Side-chain swaps in a nanobody against a PVC-group phosphoesterase

The target was a phosphoesterase from the PVC group of bacteria, possibly a single domain of the full protein, and the binder was a nanobody of 113 residues. All structures and binding effects described here were predicted by computation, and none was measured at the bench. Residues are numbered sequentially along each chain, without an antibody numbering scheme.

Target sequence: MASSGAALWRDGSPGTSQNRFSDFPDFGIARARRRGESGPMKVGILSDTHNHLRETRKALDALVQNGAQHLVHCGDVGEDVVDLISATCLEHGIEAHIAIGNCDRRPGEEAGFSPQPPKIVRAHAPAFVLAGKTCLAMHGDRPHPLGQALASGTFDYVFTGHTHAPADEHVGSTRLLNPGSAARSRLGPPSVALLDLATDEVAWLLL

Starting nanobody: QVQLQESGGGLVQAGGSLRLSCAASGNTYSLVVMGWYRQAPGKEREFVAAITVLGRARYADSVKGRFTISRDNAKNTVYLQMNSLKPEDTAVYYCASVGQDYWGQGTQVTVSS

Modelled complex:
């Protein structure tokens, strides 16, 4: 709900209207810029916590202490960690997007819009705008959606997890970031990433 | 959930024009990048155009200068204006949310010579 993102009471196409929401103003770029908030924004990025509460608490504390104003979790989160992220967000007045990973899916679960915990948007591949930048978070275990996103050249950032290894790549105009695992690093210590959207700089925080 | 419904396809002579529409419903606040893809018989689905919620568009080389993608965020609708159509543009055209695996059912475009 924060800005224009919450109210989805929009009609659809001219011939078949739906009372669902466009979160964006009628003036595309100008209104979207307002949505992104002016000024610097630091985004805390973590992944593959696999329900490890102690390790995740350390990761979240590090991100918040270093100025994270938004959190992105790239999947394989664990249900208790979802609650921990929600509590952290409530405490610090921030919000989080959480991608659904391959270890998070269960037989019979749909990627529908079940009630979200406070301050959390959880989806298979959440897309959002922060500080005027188009962002997509996804776990990265499904190569076709990832490839589609990168080939489009329309996202400024794509955040992934799955490999448990940090990565920072430029694919055309898109920056592809993997923060590594905050709990179960494949190579070296657990890590998280802090992205400054104003400067495009990434700080890697080793845990 | 998001549902995408295309319309506007049909039969047109080479050199003609068509305008496709894609109406989105459901949880549309997540539709940051929307795109058009097409699939001709016996071929793989290919990228045509995409547009961000901020209005930035990209096009496949084969359609640049002939096709224009646009969106009306208040109506949750994405459009593809197709001009100077060629027989090789014949395909089923699909609306999609890029990277999020929401797809419409497709609309047939047939360009006769």
């Amino acid at each position: 709900m924060a800005s224009s993102g919450a109210a989805l009471w929009r009609d659809g196409s001219p011939g078949t209207s739906q009372n669902r929401f466009s979160d964006f103003p009628d003036f595309g770029i100008a209104r979207a810029r307002r949505r992104g908030e002016s000024g610097p924004m630091k985004v805390g990025i973590l992944s593959d916590t696999h329900n490890h509460l102690r390790e995740t608490r350390k990761a979240l504390d590090a991100l918040v202490q270093n100025g994270a104003q938004h959190l992105v979790h790239c999947g394989d989160v664990g249900e208790d960690v979802v609650d921990l992220i929600s509590a952290t967000c409530l405490e610090h007045g921030i919000e989080a997007h959480i991608a659904i990973g391959n270890c998070d899916r269960r037989p019979g679960e749909e990627a529908g819009f079940s009630p979200q915990p406070p301050k959390i948007v959880r989806a298979h591949a959440p897309a959002f705008v922060l500080a005027g930048k188009t962002c997509l978070a996804m776990h990265g275990d499904r190569p076709h959606p990832l490839g589609q996103a990168l080939a489009s050249g329309t996202f400024d950032y794509v955040f992934t997890g799955h490999t448990h290894a940090p990565a920072d790549e430029h694919v055309g105009s898109t920056r592809l970031l993997n923060p590594g695992s905050a709990a179960r690093s494949r190579l070296g210590p657990p890590s998280v990433a802090l992205l400054d959207l104003a400067t495009d700089e990434v700080a890697w925080l080793l845990l | 959930q998001v549902q995408l419904q295309e319309s506007g396809g049909g039969l047109v002579q080479a050199g003609g024009s068509l305008r496709l529409s894609c109406a989105a419903s459901g949880n549309t606040y997540s539709l940051v990048v929307m795109g058009w893809y097409r699939q001709a018989p016996g071929k793989e689905r290919e990228f045509v155009a995409a547009i961000t919620v901020l209005g930035r568009a990209r096009y496949a080389d084969s359609v640049k200068g002939r096709f224009t993608i646009s969106r009306d965020n208040a109506k949750n609708t994405v459009y593809l204006q197709m001009n100077s159509l060629k027989p090789e543009d014949t395909a089923v055209y699909y609306c999609a949310s890029v990277g999020q695996d929401y797809w419409g059912q497709g609309t047939q475009v047939t360009v006769s010579s």

The starting design sat across strands of the target, a helix and the neighbouring loops. In CDR1, V32 rested on target A127, F128 and T134, and V33 on target T154 and F155. In CDR2, T52 lay against target T134 and T154, while R58 ran along target S152 to T154 and hydrogen bonded to the S152 backbone. The target's helical Q148 took hydrogen bonds from framework Y37 and the backbone of CDR3 G99, with binder V98 against it and target F155. Also in CDR3, Q100 hydrogen bonded to the backbone of target A125, and D101 formed a salt bridge with target R142. Framework Q1 leaned on target F113.

Each trial made one swap in the template, meaning the best design up to that point.

Trial 1 made the swap S30G in CDR1, which was predicted to be helpful. The serine had only grazed target A127. The glycine brushed target G28 and A127, and the binder shifted on the target. Such light contacts hardly explain a gain, but glycine allows backbone angles that other residues resist and may have let the loop settle more comfortably. S30G entered the template.

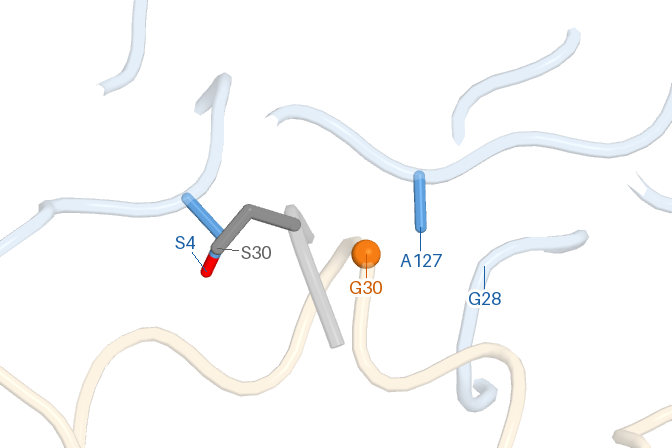
S30G near target S4, G28 and A127, with the old side chain in gray, the new one in orange and target residues in blue. Only one of the repeated predictions is pictured each time, with dashes for its possible hydrogen bonds; the text counts only contacts that most of the models share.

In trial 2, the CDR2 swap V53I was predicted to be harmless, though no improvement. The valine had lain against target F27 and I29. With isoleucine, one carbon larger, the pose moved and the side chain only skimmed target V129. Losing that hydrophobic packing at no clear cost suggested that the interface depended little on it. The template kept V53.

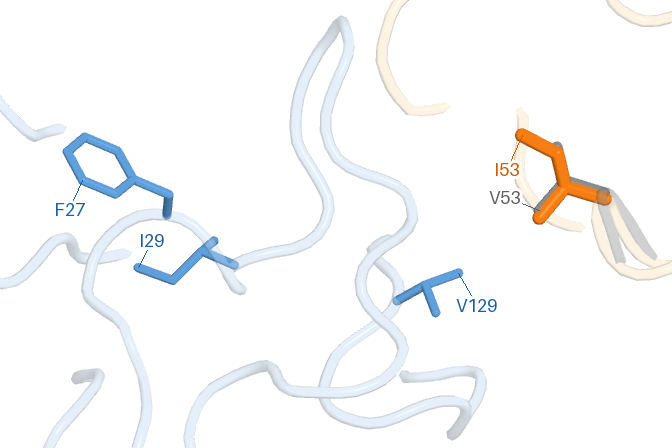
V53I with target F27, I29 and V129.

Trial 3 tried A96N at the base of CDR3, and the prediction was harmful. Alanine and asparagine both made only glancing contact with target Q148, so the contacts left the loss unexplained. Possibly the larger, polar amide fitted poorly where the loop leaves the framework. A96 stayed.

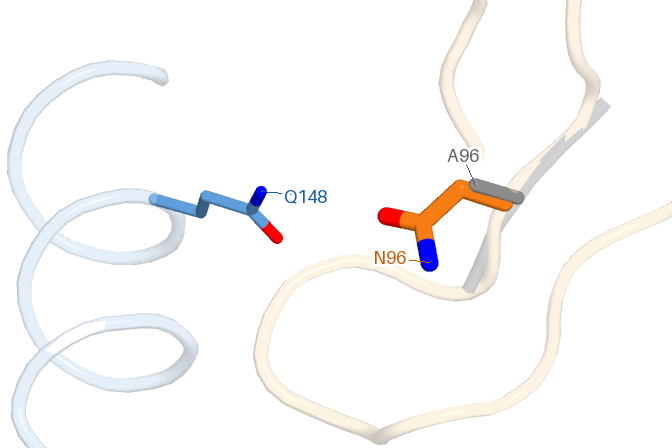
A96N beside target Q148.

V32A, in CDR1, was trial 4 and was predicted to be very harmful. The valine had nestled against A127, F128 and T134 on the target's strands, whereas the alanine variant could not be placed reliably on the target. Removing the two methyl groups probably left that surface poorly filled, which pointed to V32 as an anchor. The swap was dropped.

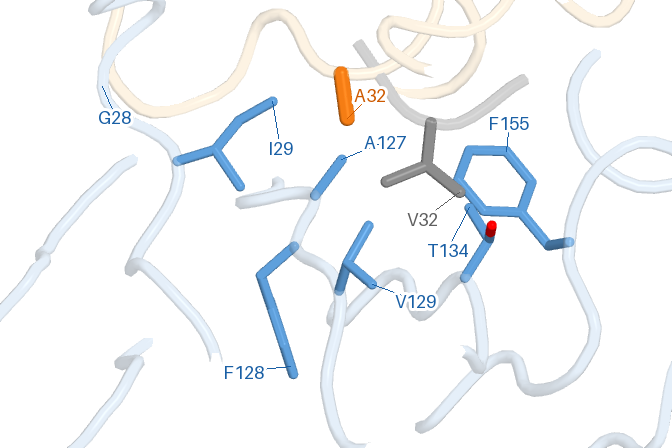
V32A among target residues including A127, F128, T134 and F155.

Trial 5 changed the adjacent residue with L31E, a swap predicted to be strongly harmful. The leucine had lain on the aromatic ring of target F27, and with glutamate no dependable binding pose emerged. A carboxylate is costly to pull out of water and gains little from a phenylalanine face, a likely reason for the loss. L31 was retained.

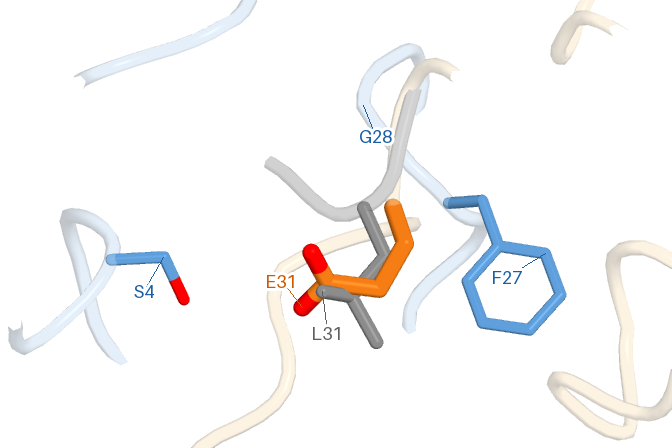
L31E near target S4, F27 and G28, with the variant laid onto the earlier design's pose.

For trial 6, T52D in CDR2, the predicted effect was neutral. The threonine had touched both target T134 and T154, and the aspartate kept only T134. As the pose adjusted, binder Q1 came to rest on target F113 and binder V32 reached target F155, which may have offset the loss. A short, charged residue was thus tolerated, but the template kept T52.

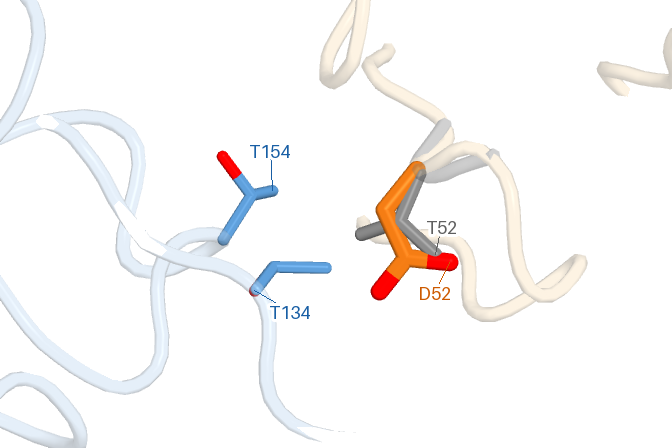
T52D with target T134 and T154.

Trial 7 placed Y102P at the end of CDR3 and was predicted to be severely harmful. Neither residue held a lasting contact with the target, so the cause probably lay within the nanobody. Proline restricts the backbone and lacks an amide hydrogen, and it could have distorted the stretch that presents binder V98 to D101. The tyrosine remained.

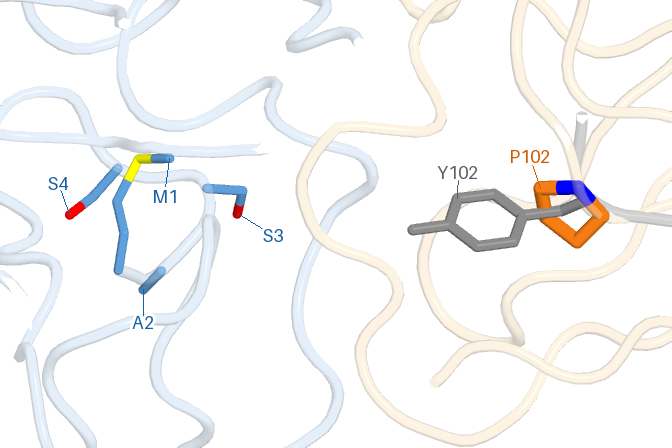
Y102P with target M1, A2, S3 and S4.

The swap in trial 8 was G30R, predicted to be very harmful. The glycine had lightly touched target G28 and A127. In a shifted pose, the arginine grazed target H97, V121 and A127 without a salt bridge or firm packing. It apparently added bulk and charge for no return, while taking away the freedom of glycine. The template held on to G30.

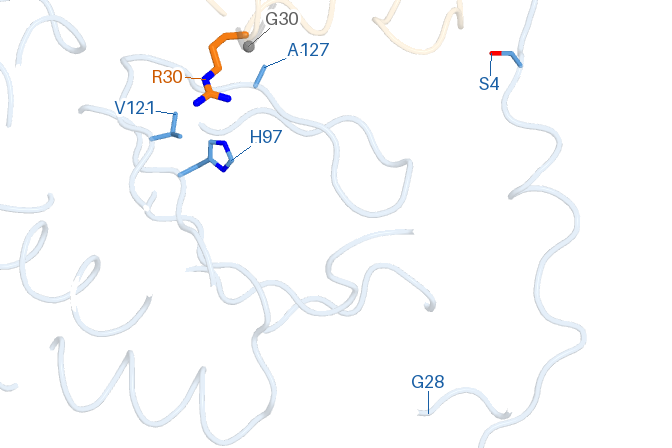
G30R with target S4, G28, H97, V121 and A127.

Trial 9, R58Y in CDR2, was predicted to be harmless, with no real change. The arginine had hydrogen bonded to the backbone of target S152 and lain along S152, G153 and T154. The tyrosine rested on T154 alone. The binder also moved, so that its T52 left target T154 and its R56 lost a hydrogen bond to target T134. The contacts did not explain why this cost so little, though the broad ring may have compensated in part. R58 was kept.

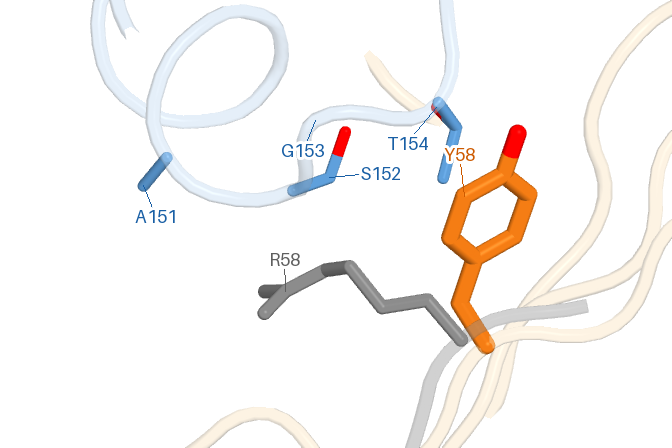
R58Y beside target A151, S152, G153 and T154.

In trial 10, N27L in CDR1 was predicted to be highly harmful. Neither side chain engaged the target consistently. The pose changed and binder D101 gained packing against target P145, so the contacts gave no reason for the drop. Asparagine often supports turns through its backbone geometry and local hydrogen bonds, and leucine may have failed to hold the loop's shape. The swap was discarded.

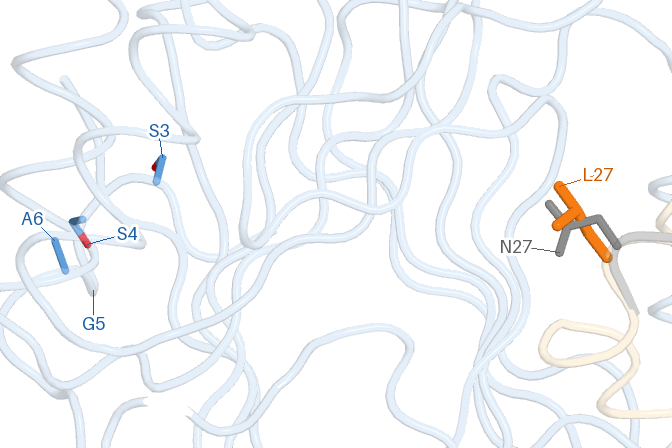
N27L with target S3, S4, G5 and A6.

Trial 11 made Y29G, also in CDR1, and it was predicted to be helpful. The tyrosine had pressed against target A30 and V121, while the glycine made no persistent contact and the binder repositioned. One reading is that the ring had propped the nanobody in a less favorable orientation. Another is that the loop benefited from more backbone freedom. Y29G joined S30G in the template.

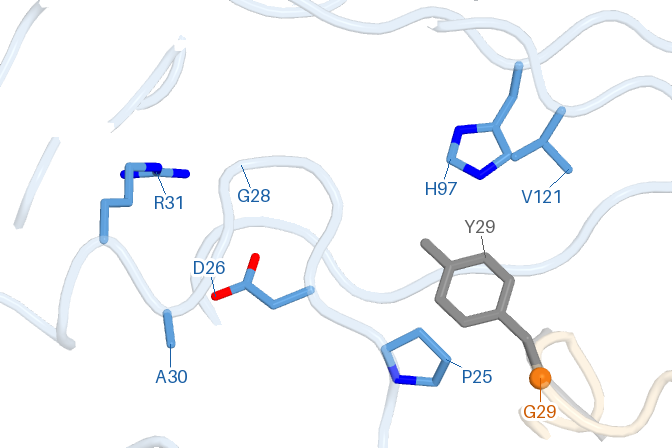
Y29G among target residues including G28, A30, H97 and V121.

Trial 12 lengthened an acidic CDR3 side chain with D101E, and the predicted effect was helpful. The aspartate, although paired with target R142 in the starting design, only just reached it in this template. With a shift in pose, the glutamate formed a salt bridge to R142 and lay against P145 on the target's helix. The extra methylene seemed to supply both reach and a little nonpolar surface. D101E was carried forward.

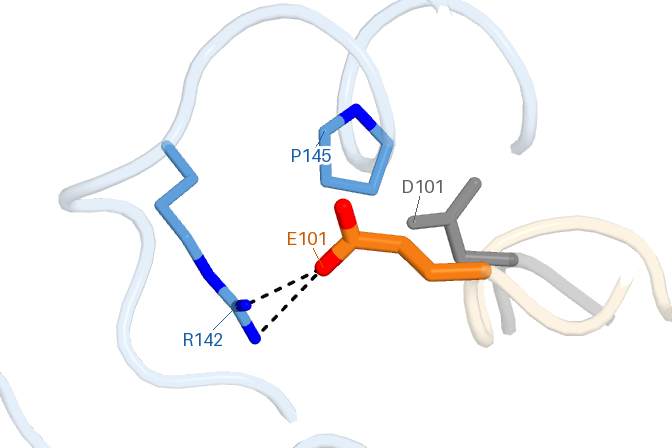
D101E with target R142 and P145.

Trial 13 reversed that charge with E101K, which was predicted to be very harmful. The salt bridge to target R142 and the packing on P145 both disappeared, and the lysine merely brushed target E110. The pose shifted, costing binder R56 its hydrogen bond to the backbone of target T154. Repulsion between lysine and R142 was a plausible cause, consistent with the gain from a longer acid. E101 stayed.

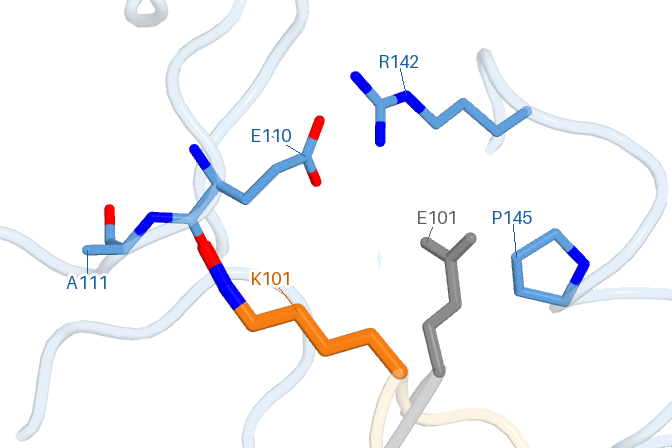
E101K with target E110, A111, R142 and P145.

V33W, the CDR1 swap of trial 14, was predicted to be severely harmful. The valine had fitted against target T154 and F155, but the tryptophan variant yielded no trustworthy pose. The indole was probably too large for a spot where the two proteins approached closely. The template retained V33.

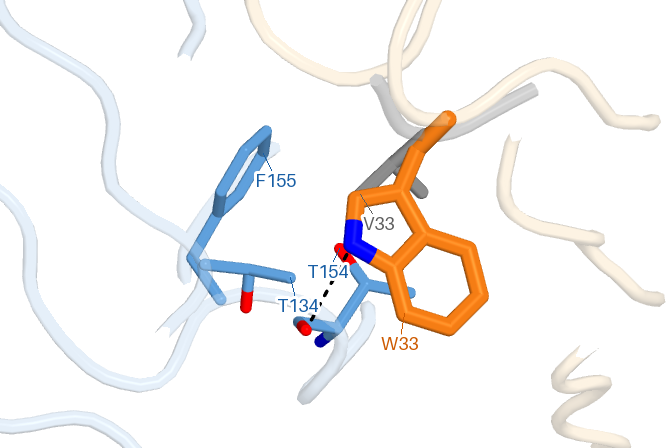
V33W with target T134, T154 and F155.

Trial 15 returned to CDR1 position 30 with G30Y, predicted to be harmful. Tyrosine, like the glycine it replaced, scarcely touched target A127, and the pose moved. The ring found no useful packing. Serine, arginine and tyrosine had each fared worse than glycine here, suggesting that the position mattered more for loop shape or clearance than for contact. G30 was left in place.

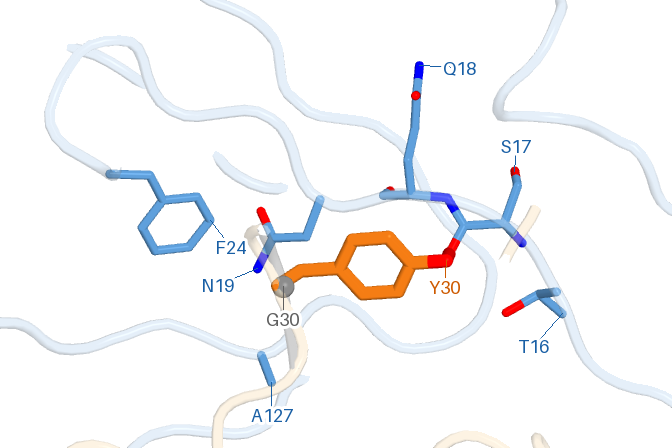
G30Y near target Q18, N19, F24 and A127, with the old binder laid onto the new pose.

In trial 16, the CDR2 swap T52Q was predicted to be strongly harmful. The threonine had rested on target T134 and T154. The glutamine still met T134 and hydrogen bonded to the T154 backbone, and binder Q100 picked up target L136. However, the shifted pose took binder L54 off target V129 and broke the hydrogen bond from binder R56 to target T134. Since the shorter aspartate had been tolerated, glutamine's length may have displaced the loop. T52 remained.

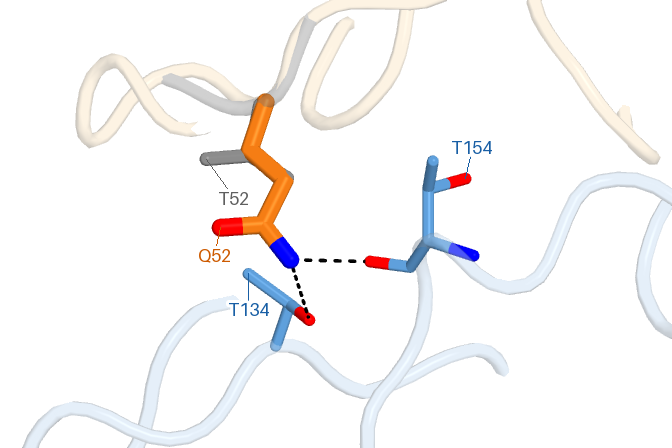
T52Q beside target T134 and T154.

Trial 17 tested V33L in CDR1, and it was predicted to be very harmful. Where valine had sat against target T154 and F155, leucine left the complex without a reliable pose. Leucine is also hydrophobic, but it is longer and branches farther from the backbone. Together with the tryptophan result, this implied a tight limit on size or shape. The swap was rejected.

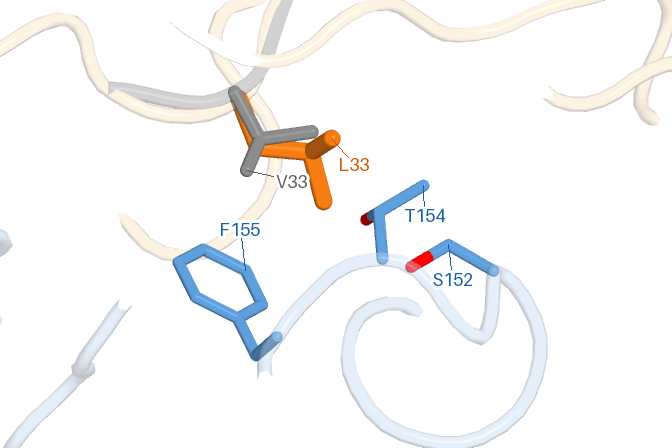
V33L near target S152, T154 and F155, with the variant laid onto the earlier design's pose.

The best design overall carried Y29G, S30G and D101E. It was predicted to be a large improvement on the start, and its interface was modelled with confidence.

Final nanobody: QVQLQESGGGLVQAGGSLRLSCAASGNTGGLVVMGWYRQAPGKEREFVAAITVLGRARYADSVKGRFTISRDNAKNTVYLQMNSLKPEDTAVYYCASVGQEYWGQGTQVTVSS

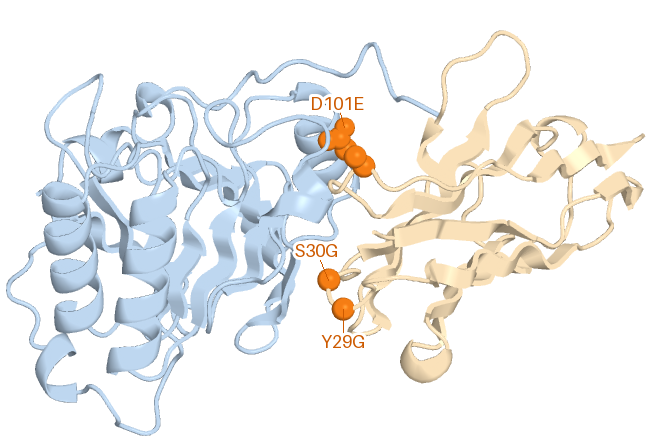
The whole final complex, with the target in pale blue, the binder in pale orange and the side chains that differ from the start as orange spheres.

Against this target, the predictions favored a close-fitting hydrophobic core: binder V32 on target A127, F128 and T134, and binder V33 on target T154 and F155. Neither shrinking the first nor enlarging the second was tolerated. At binder position 101, they favored an acid long enough to pair with target R142 and lie against P145. Earlier in CDR1, they preferred glycine at 29 and 30, asparagine over leucine at 27, and leucine over glutamate at 31.

In CDR2, position 52 suited a short side chain against target T134, while 53 accepted isoleucine and 58 accepted tyrosine. The final model also had binder L54 on target V129 and G132, and binder R56 hydrogen bonded to target T134 and the T154 backbone, with a salt bridge to D156. Binder Y37, V98 and G99 held target Q148, and binder Q100 bonded to the target's A125 backbone. These five residues beyond L54, and L54 itself, were never swapped, so their importance remained untested.

The predictions argued against bulk at binder positions 30, 33 and 52, a positive charge facing target R142, asparagine at binder 96 and proline at binder 102. They also showed that a new contact need not mean a better design, and that residues making little or no contact could still matter greatly, probably by shaping the loops that do.